Nanobody design against a HicB family antitoxin

The target is a HicB family antitoxin from a type II toxin-antitoxin system of Vagococcus fluvialis.

Target sequence: MELVEYVAVFQELNDQFYVFFPDLPGVETFGNSLVASKEEAEKILQDSIIDTSNIPVATNIGRFEELYPKDILSLVQAKI

Starting nanobody (VHH): QVQLVESGGGLVQAGGSLRLSCAASGRTISTYIVGWFRQAPGKEREIVGAILPNSDLAYYADSVRGRVTISRDYAQNTVYLQMNSLKPEDTAVYYCAAAEDWVFREIPKPELYDYWGQGTQVTVSS

Modelled complex:
């Protein structure tokens, strides 16, 4: 089993979490809790990987810590 | 450049439903965040919710969450606000607003939005 890993950014507003993957434009979702939003992030990332021959390069999390210093960051895995 | 026109307001009984429309002209609105705001007499304009660009994802204020849905009709260049289980407290003038540049945490702030409609009155009787 081969895995890929991308950083997800979680932004909270009134108990709603907007989640997006900076390396994967348009791959985004919402969750009604941090736990739910992590589950949605895993699902949407897995669903976004259809063609394994053209997978974007993943950026190191430290880079996104600089860009999103107030946001929750998490590494999210998908199977390829 | 972008002009927004709200419609669908009116008088409705408590517990009823109403759908508001925000029709856009000048440019396609699908690439804009579109927010719905409301202003009751003597109160400040407050967010109801906002729908993200090119998306079905929407943020909803706590006061309406579970009772409203925002959607896009790409062919009609229109955004809808479906309101259910209406309460007298929902009585207000409702506005749609749009912006190209947005930051998620700023969605509730009217200052984010560059374009505004004229408003449509919603009155919920008890």
């Amino acid at each position: 089993m081969e895995l890929v890993e991308y950083v997800a950014v979680f932004q909270e507003l009134n108990d709603q979490f907007y989640v997006f993957f900076p390396d994967l434009p348009g791959v985004e979702t919402f969750g009604n809790s941090l736990v739910a939003s992590k589950e949605e992030a895993e699902k949407i990332l897995q669903d976004s990987i259809i063609d394994t021959s053209n997978i974007p390069v993943a950026t190191n999390i430290g880079r996104f810590e600089e860009l999103y210093p107030k946001d929750i960051l998490s590494l999210v895995q998908a199977k390829i | 450049q972008v002009q927004l026109v709200e419609s669908g307001g009116g008088l409705v009984q408590a517990g009823g439903s109403l759908r508001l429309s925000c029709a856009a002209s000048g440019r396609t609105i699908s690439t804009y965040i579109v927010g719905w705001f409301r202003q009751a007499p003597g109160k400040e304009r407050e967010i109801v919710g906002a729908i993200l660009p090119n998306s079905d994802l929407a943020y909803y204020a706590d006061s309406v969450r579970g009772r409203v849905t925002i959607s896009r009709d790409y062919a009609q260049n229109t955004v809808y606000l479906q309101m259910n289980s209406l309460k007298p407290e929902d009585t207000a003038v409702y506005y749609c607003a749009a912006a190209e540049d947005w930051v998620f945490r700023e969605i509730p702030k009217p200052e984010l939005y560059d374009y505004w409609g004229q408003g449509t009155q919603v009155t919920v009787s008890s």

The site lies mostly on strands, where target L13, Y18 and F30 offer hydrophobic surface among polar Q11, Q16 and E28. Target loops add N14 and D71. The binder engages mainly through CDR2 and CDR3, and numbering is sequential along each chain. All structures and binding effects here are computed, with none measured in the laboratory.

Variant 1. With A58->T in CDR2, predicted affinity decreases. Alanine only grazes target Q16 and F30, and threonine does the same despite its extra bulk. The contacts do not explain the loss, and the starting design remains the incumbent.

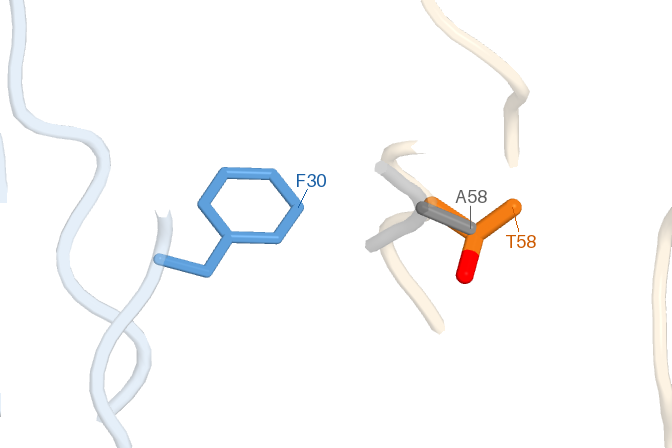
A58->T beside target F30, with the old side chain gray, the new one orange and the target blue. These views use one predicted model apiece and draw its polar contacts as dashes; some don't hold up in repeat predictions, and the text doesn't count them.

Variant 2. F104->Y in CDR3 is predicted to diminish binding. Both rings rest against target Q11, L13, Y18 and F30, but binder Y59, Y60 and R65 all lose contacts with target Q16. Accommodating the hydroxyl may shift the binder away from that glutamine.

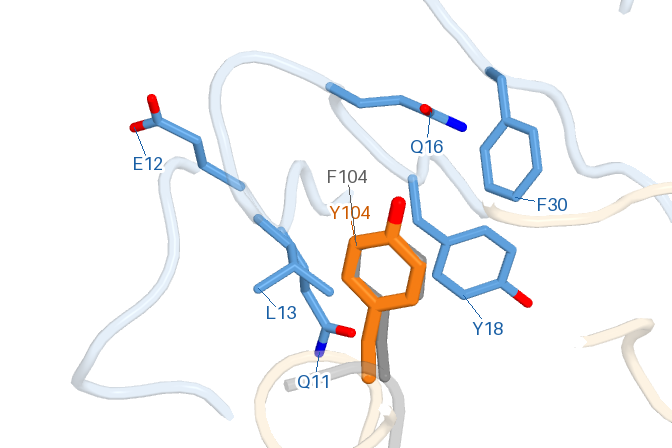
F104->Y among target Q11, L13, Q16, Y18 and F30.

Variant 3. Y59->V in CDR2 has a strongly negative predicted effect. Tyrosine lies against target L13, Q16 and F30 and hydrogen-bonds to N14. With valine, no reliable binding arrangement emerges, plausibly because a short, branched side chain cannot span that surface.

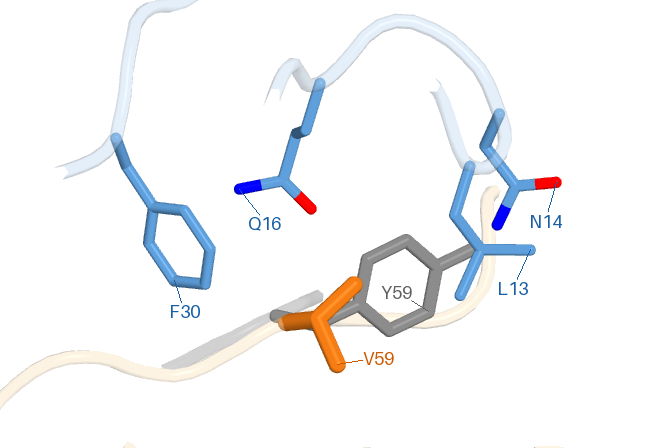
Y59->V with target L13, N14, Q16 and F30.

Variant 4. With F104->S and I107->V in CDR3, the modelled interface deteriorates sharply. The ring covering target Q11, L13, Y18 and F30 is removed, a side chain that skims L13 is shortened, and the binder's placement becomes uncertain. The two effects cannot be separated here.

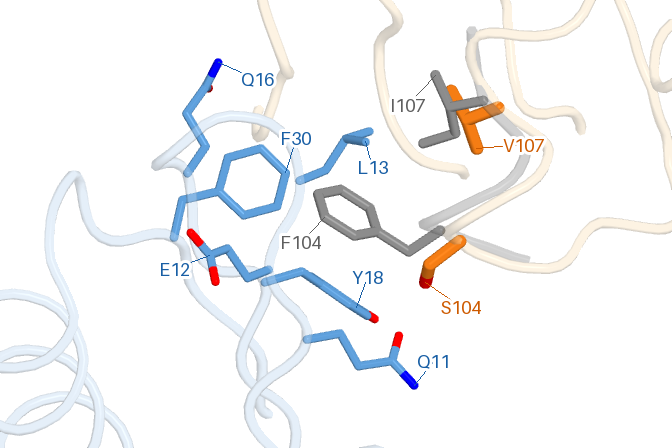
F104->S and I107->V overlaid on the incumbent's pose, near target Q11, L13, Y18 and F30.

Variant 5. Predicted affinity decreases for A58->S with F104->S. Binder S58 just brushes target F30. Binder S104 hydrogen-bonds to target Q11 and still meets Y18, but gives up L13 and F30, while binder D62 approaches the like charge of target D15. Lost hydrophobic cover and repulsion may both contribute, although a pose evidently can survive without a ring at 104.

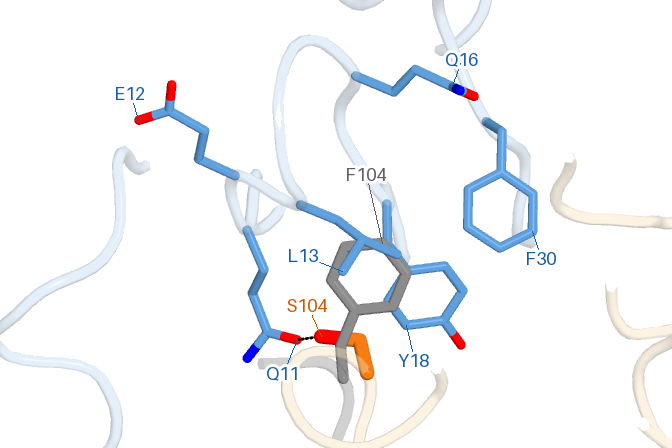
F104->S facing target Q11, L13, Y18 and F30.

Variant 6. F104->H is predicted to diminish binding greatly. Phenylalanine's contacts with target Q11, L13, Y18 and F30 give way to an ill-defined complex. Imidazole may fit this patch poorly, but polarity alone is an incomplete explanation, since serine retains a pose in variant 5.

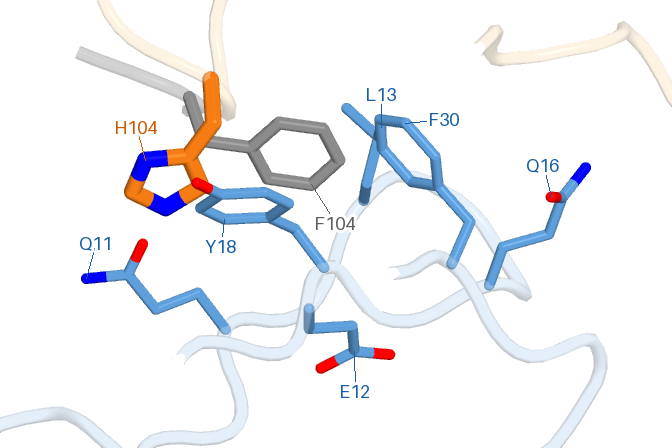
F104->H with target Q11, L13, Y18 and F30.

Variant 7. With L57->I in CDR2 and F104->Y, the modelled interface improves. Isoleucine keeps leucine's contacts with target E28, T29 and F30 and adds Y18. Tyrosine leaves target F30, gains E12 and Q16, and hydrogen-bonds to the Q16 backbone. Elsewhere, binder R65 bonds to target N32 and binder R105 leans on target K70, while binder L52 loses target F30. Since F104->Y alone is unfavorable, isoleucine seems either to supply the gain or to help tyrosine settle differently. Both mutations enter the incumbent.

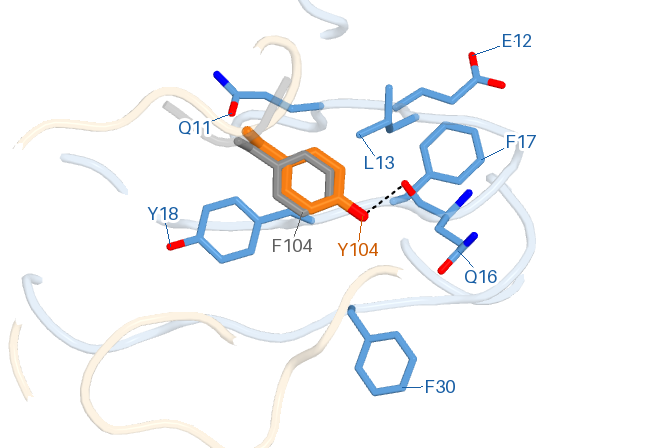
F104->Y among target Q11, E12, L13, Q16 and Y18.

Variant 8. Y59->V with W102->N in CDR3 makes predicted affinity decrease steeply. In the incumbent, Y59 covers target L13 and Q16, and W102 sits against target Y18. Without these rings, the binder has no dependable placement. Valine is already damaging in variant 3, so the cost of losing tryptophan is unknown.

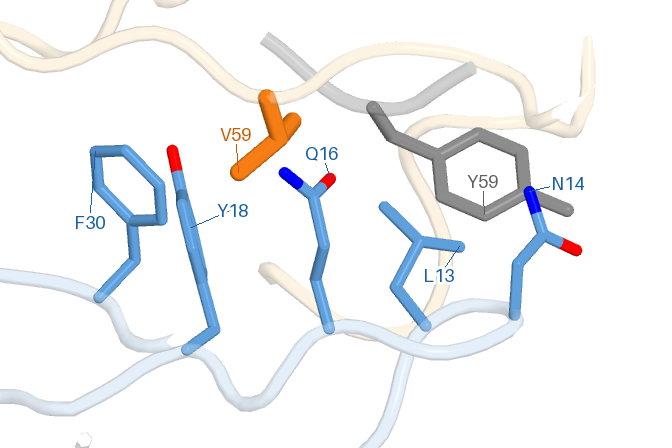
Y59->V near target L13, N14, Q16 and Y18.

Variant 9. The predicted effect of Y59->D with Y104->L is strongly negative. Both tyrosines touch target L13 and Q16, and their replacements yield no trustworthy pose. Aspartate would put charge beside a hydrophobic residue, and leucine's side chain cannot bond to the target Q16 backbone. Either could matter.

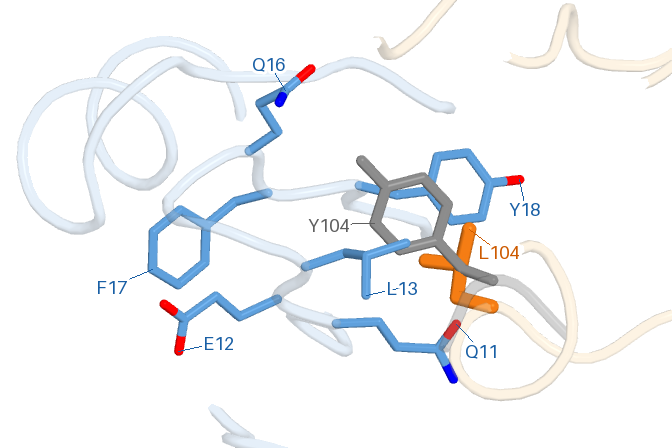
Y104->L overlaid on the incumbent's pose, with target Q11, L13, Q16 and Y18.

Variant 10. Y59->W is predicted to boost binding. Tryptophan preserves the packing against target L13 and Q16, extends it to N14, and hydrogen-bonds to the L13 backbone. Binder R105 also gains a bond to the target E12 backbone. Indole appears to suit this spot by pairing a broad face with a well-placed NH donor. W59 joins the incumbent.

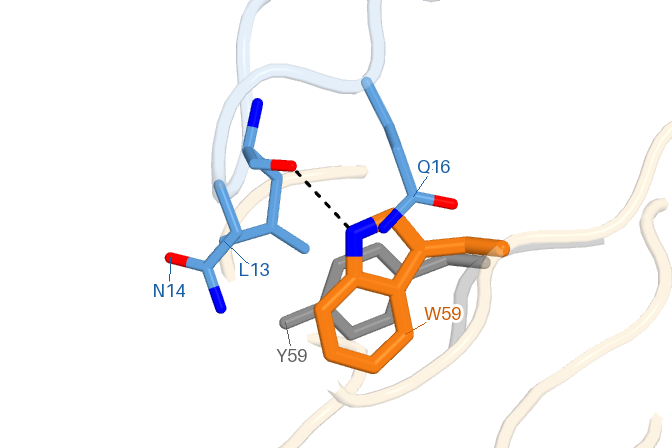
Y59->W beside target L13, N14 and Q16.

Variant 11. With P53->Y and S55->D in CDR2, the modelled interface deteriorates badly. Both original residues make only glancing contact with target E28, and the variant cannot be placed reliably. Aspartate might repel that glutamate, or exchanging proline for a bulky ring might reshape the loop.

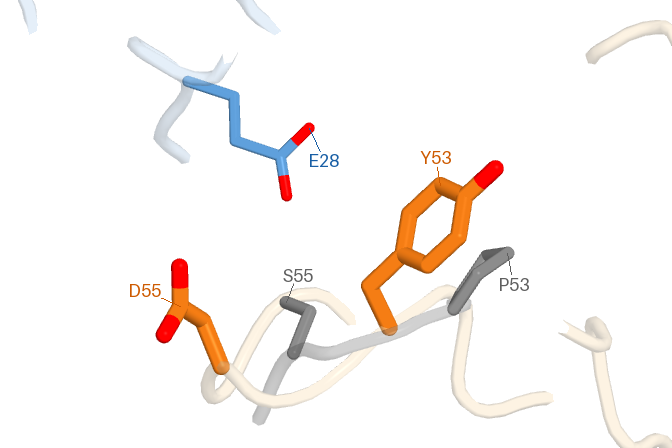
P53->Y and S55->D overlaid on the incumbent's pose, near target E28.

Variant 12. Predicted affinity decreases sharply with W59->H. Tryptophan's fit against target L13, N14 and Q16 is replaced by an uncertain arrangement. Histidine also offers a ring NH, so a donor alone seems insufficient without the larger surface of tyrosine or tryptophan.

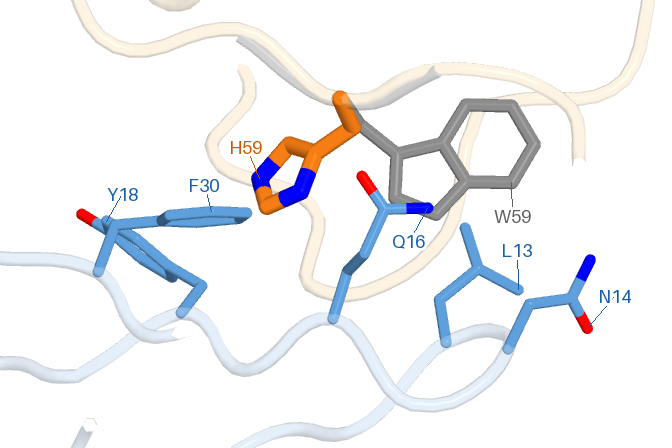
W59->H overlaid on the incumbent's pose, with target L13, N14 and Q16.

Variant 13. The reversion I57->L has a large negative predicted effect. Leucine holds target E28, T29 and F30 but loses Y18. Binder W59 loses its bond to target L13, binder R65 trades bonds to target N14 and N32 for one to Q16, and binder Y104 picks up target F30. This isolates the value of isoleucine in the incumbent, and suggests that its branching near the backbone helps seat the wider interface.

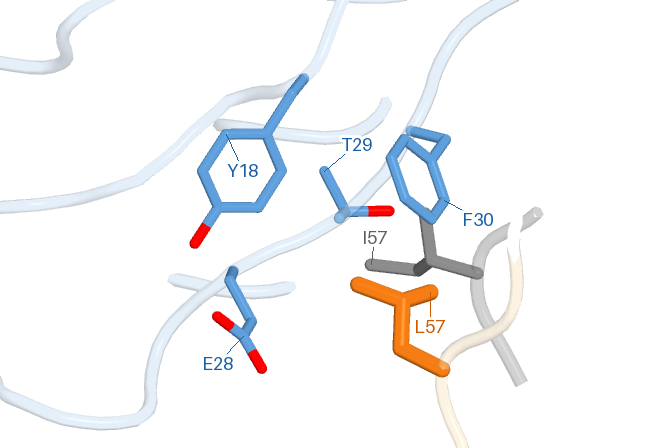
I57->L against target Y18, E28, T29 and F30.

Variant 14. Together, Y104->P and P108->R in CDR3 are predicted to diminish binding severely. Tyrosine spans target Q11, E12, L13, Q16 and Y18, and binder P108 rests on target L13. No credible pose replaces these contacts. Lost ring surface, altered loop shape and charge beside the leucine are all possible causes.

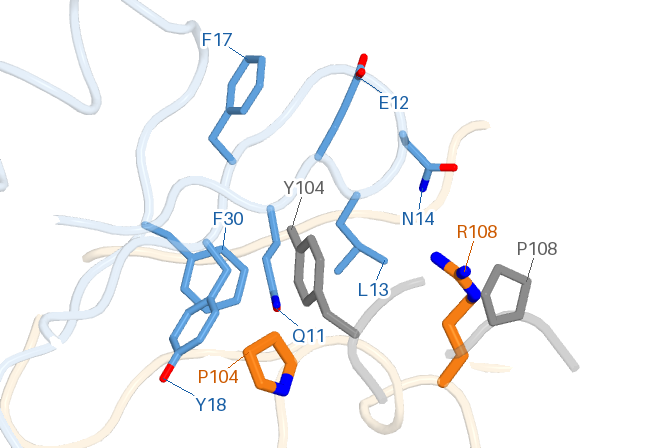
Y104->P and P108->R near target Q11, E12, L13 and Y18.

Variant 15. With R105->Y and P110->L in CDR3, predicted affinity increases. Arginine forms a salt bridge with target D71 and bonds to the E12 and K70 backbones. Tyrosine instead lies against target Q11 and D71 and hydrogen-bonds to D71, while binder Y104 stops packing against target Q16. Neither residue at 110 touches the target consistently. Tyrosine's packing may outweigh the lost salt bridge, but an indirect effect of leucine is possible. Both mutations are carried forward.

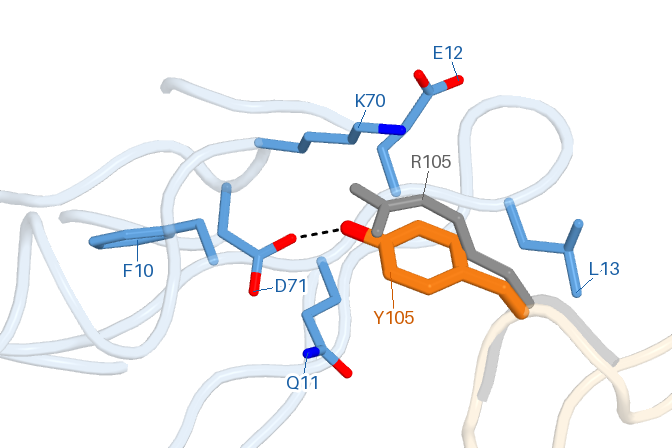
R105->Y with target Q11, E12, K70 and D71.

Variant 16. On introducing Y105->F and I107->F, the modelled interface deteriorates greatly. Position 105 loses the hydroxyl available to target D71, and position 107, previously just brushing target L13, gains bulk. The resulting complex is too uncertain to distinguish a missing hydrogen bond from crowding.

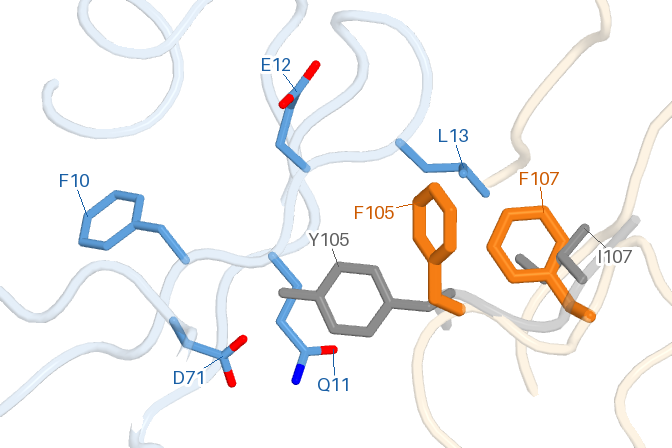
Y105->F and I107->F overlaid on the incumbent's pose, near target Q11, L13 and D71.

The best design is variant 15, carrying L57->I, Y59->W, F104->Y, R105->Y and P110->L. Its interface is modelled with confidence, and its predicted binding is far better than that of the starting design.

Final sequence: QVQLVESGGGLVQAGGSLRLSCAASGRTISTYIVGWFRQAPGKEREIVGAILPNSDIAWYADSVRGRVTISRDYAQNTVYLQMNSLKPEDTAVYYCAAAEDWVYYEIPKLELYDYWGQGTQVTVSS

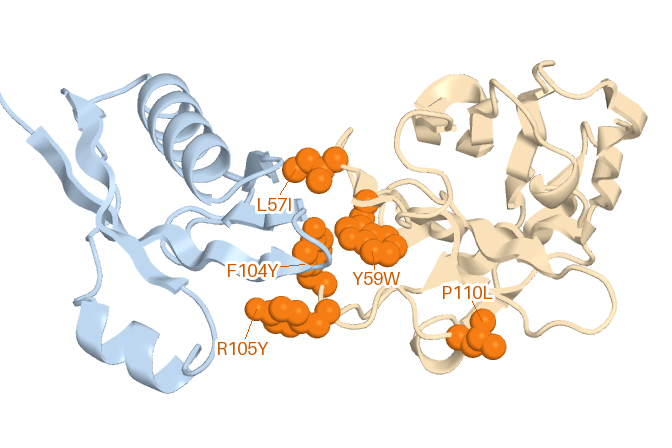
The final complex, with the target pale blue, the binder pale orange and side chains that differ from the start as orange spheres.

Against this target, the predictions favor hydrophobic cover of L13 and Y18, largely from aromatic side chains that can also hydrogen-bond. The clearest binder preferences are isoleucine at 57, reaching target Y18 and E28 through F30, and a large aromatic at 59, best of those tried being tryptophan bonded to the target L13 backbone. Tyrosine at 104 bonds to the target Q16 backbone but appears in improved designs only alongside I57. Tyrosine at 105 engages target Q11 and D71, with its benefit seen together with L110. Binder L52 and W102 against target Y18, P108 against target L13, and the Y60 backbone bond to target Q16 complete the interface.

The predictions disfavor smaller residues at binder 59, leucine at 57, threonine at 58 and histidine at 104. On the weaker evidence of paired mutations, they also argue against removing the ring at 104 or the hydroxyl at 105, placing an acid near target E28, and disturbing binder P53, I107 or P108.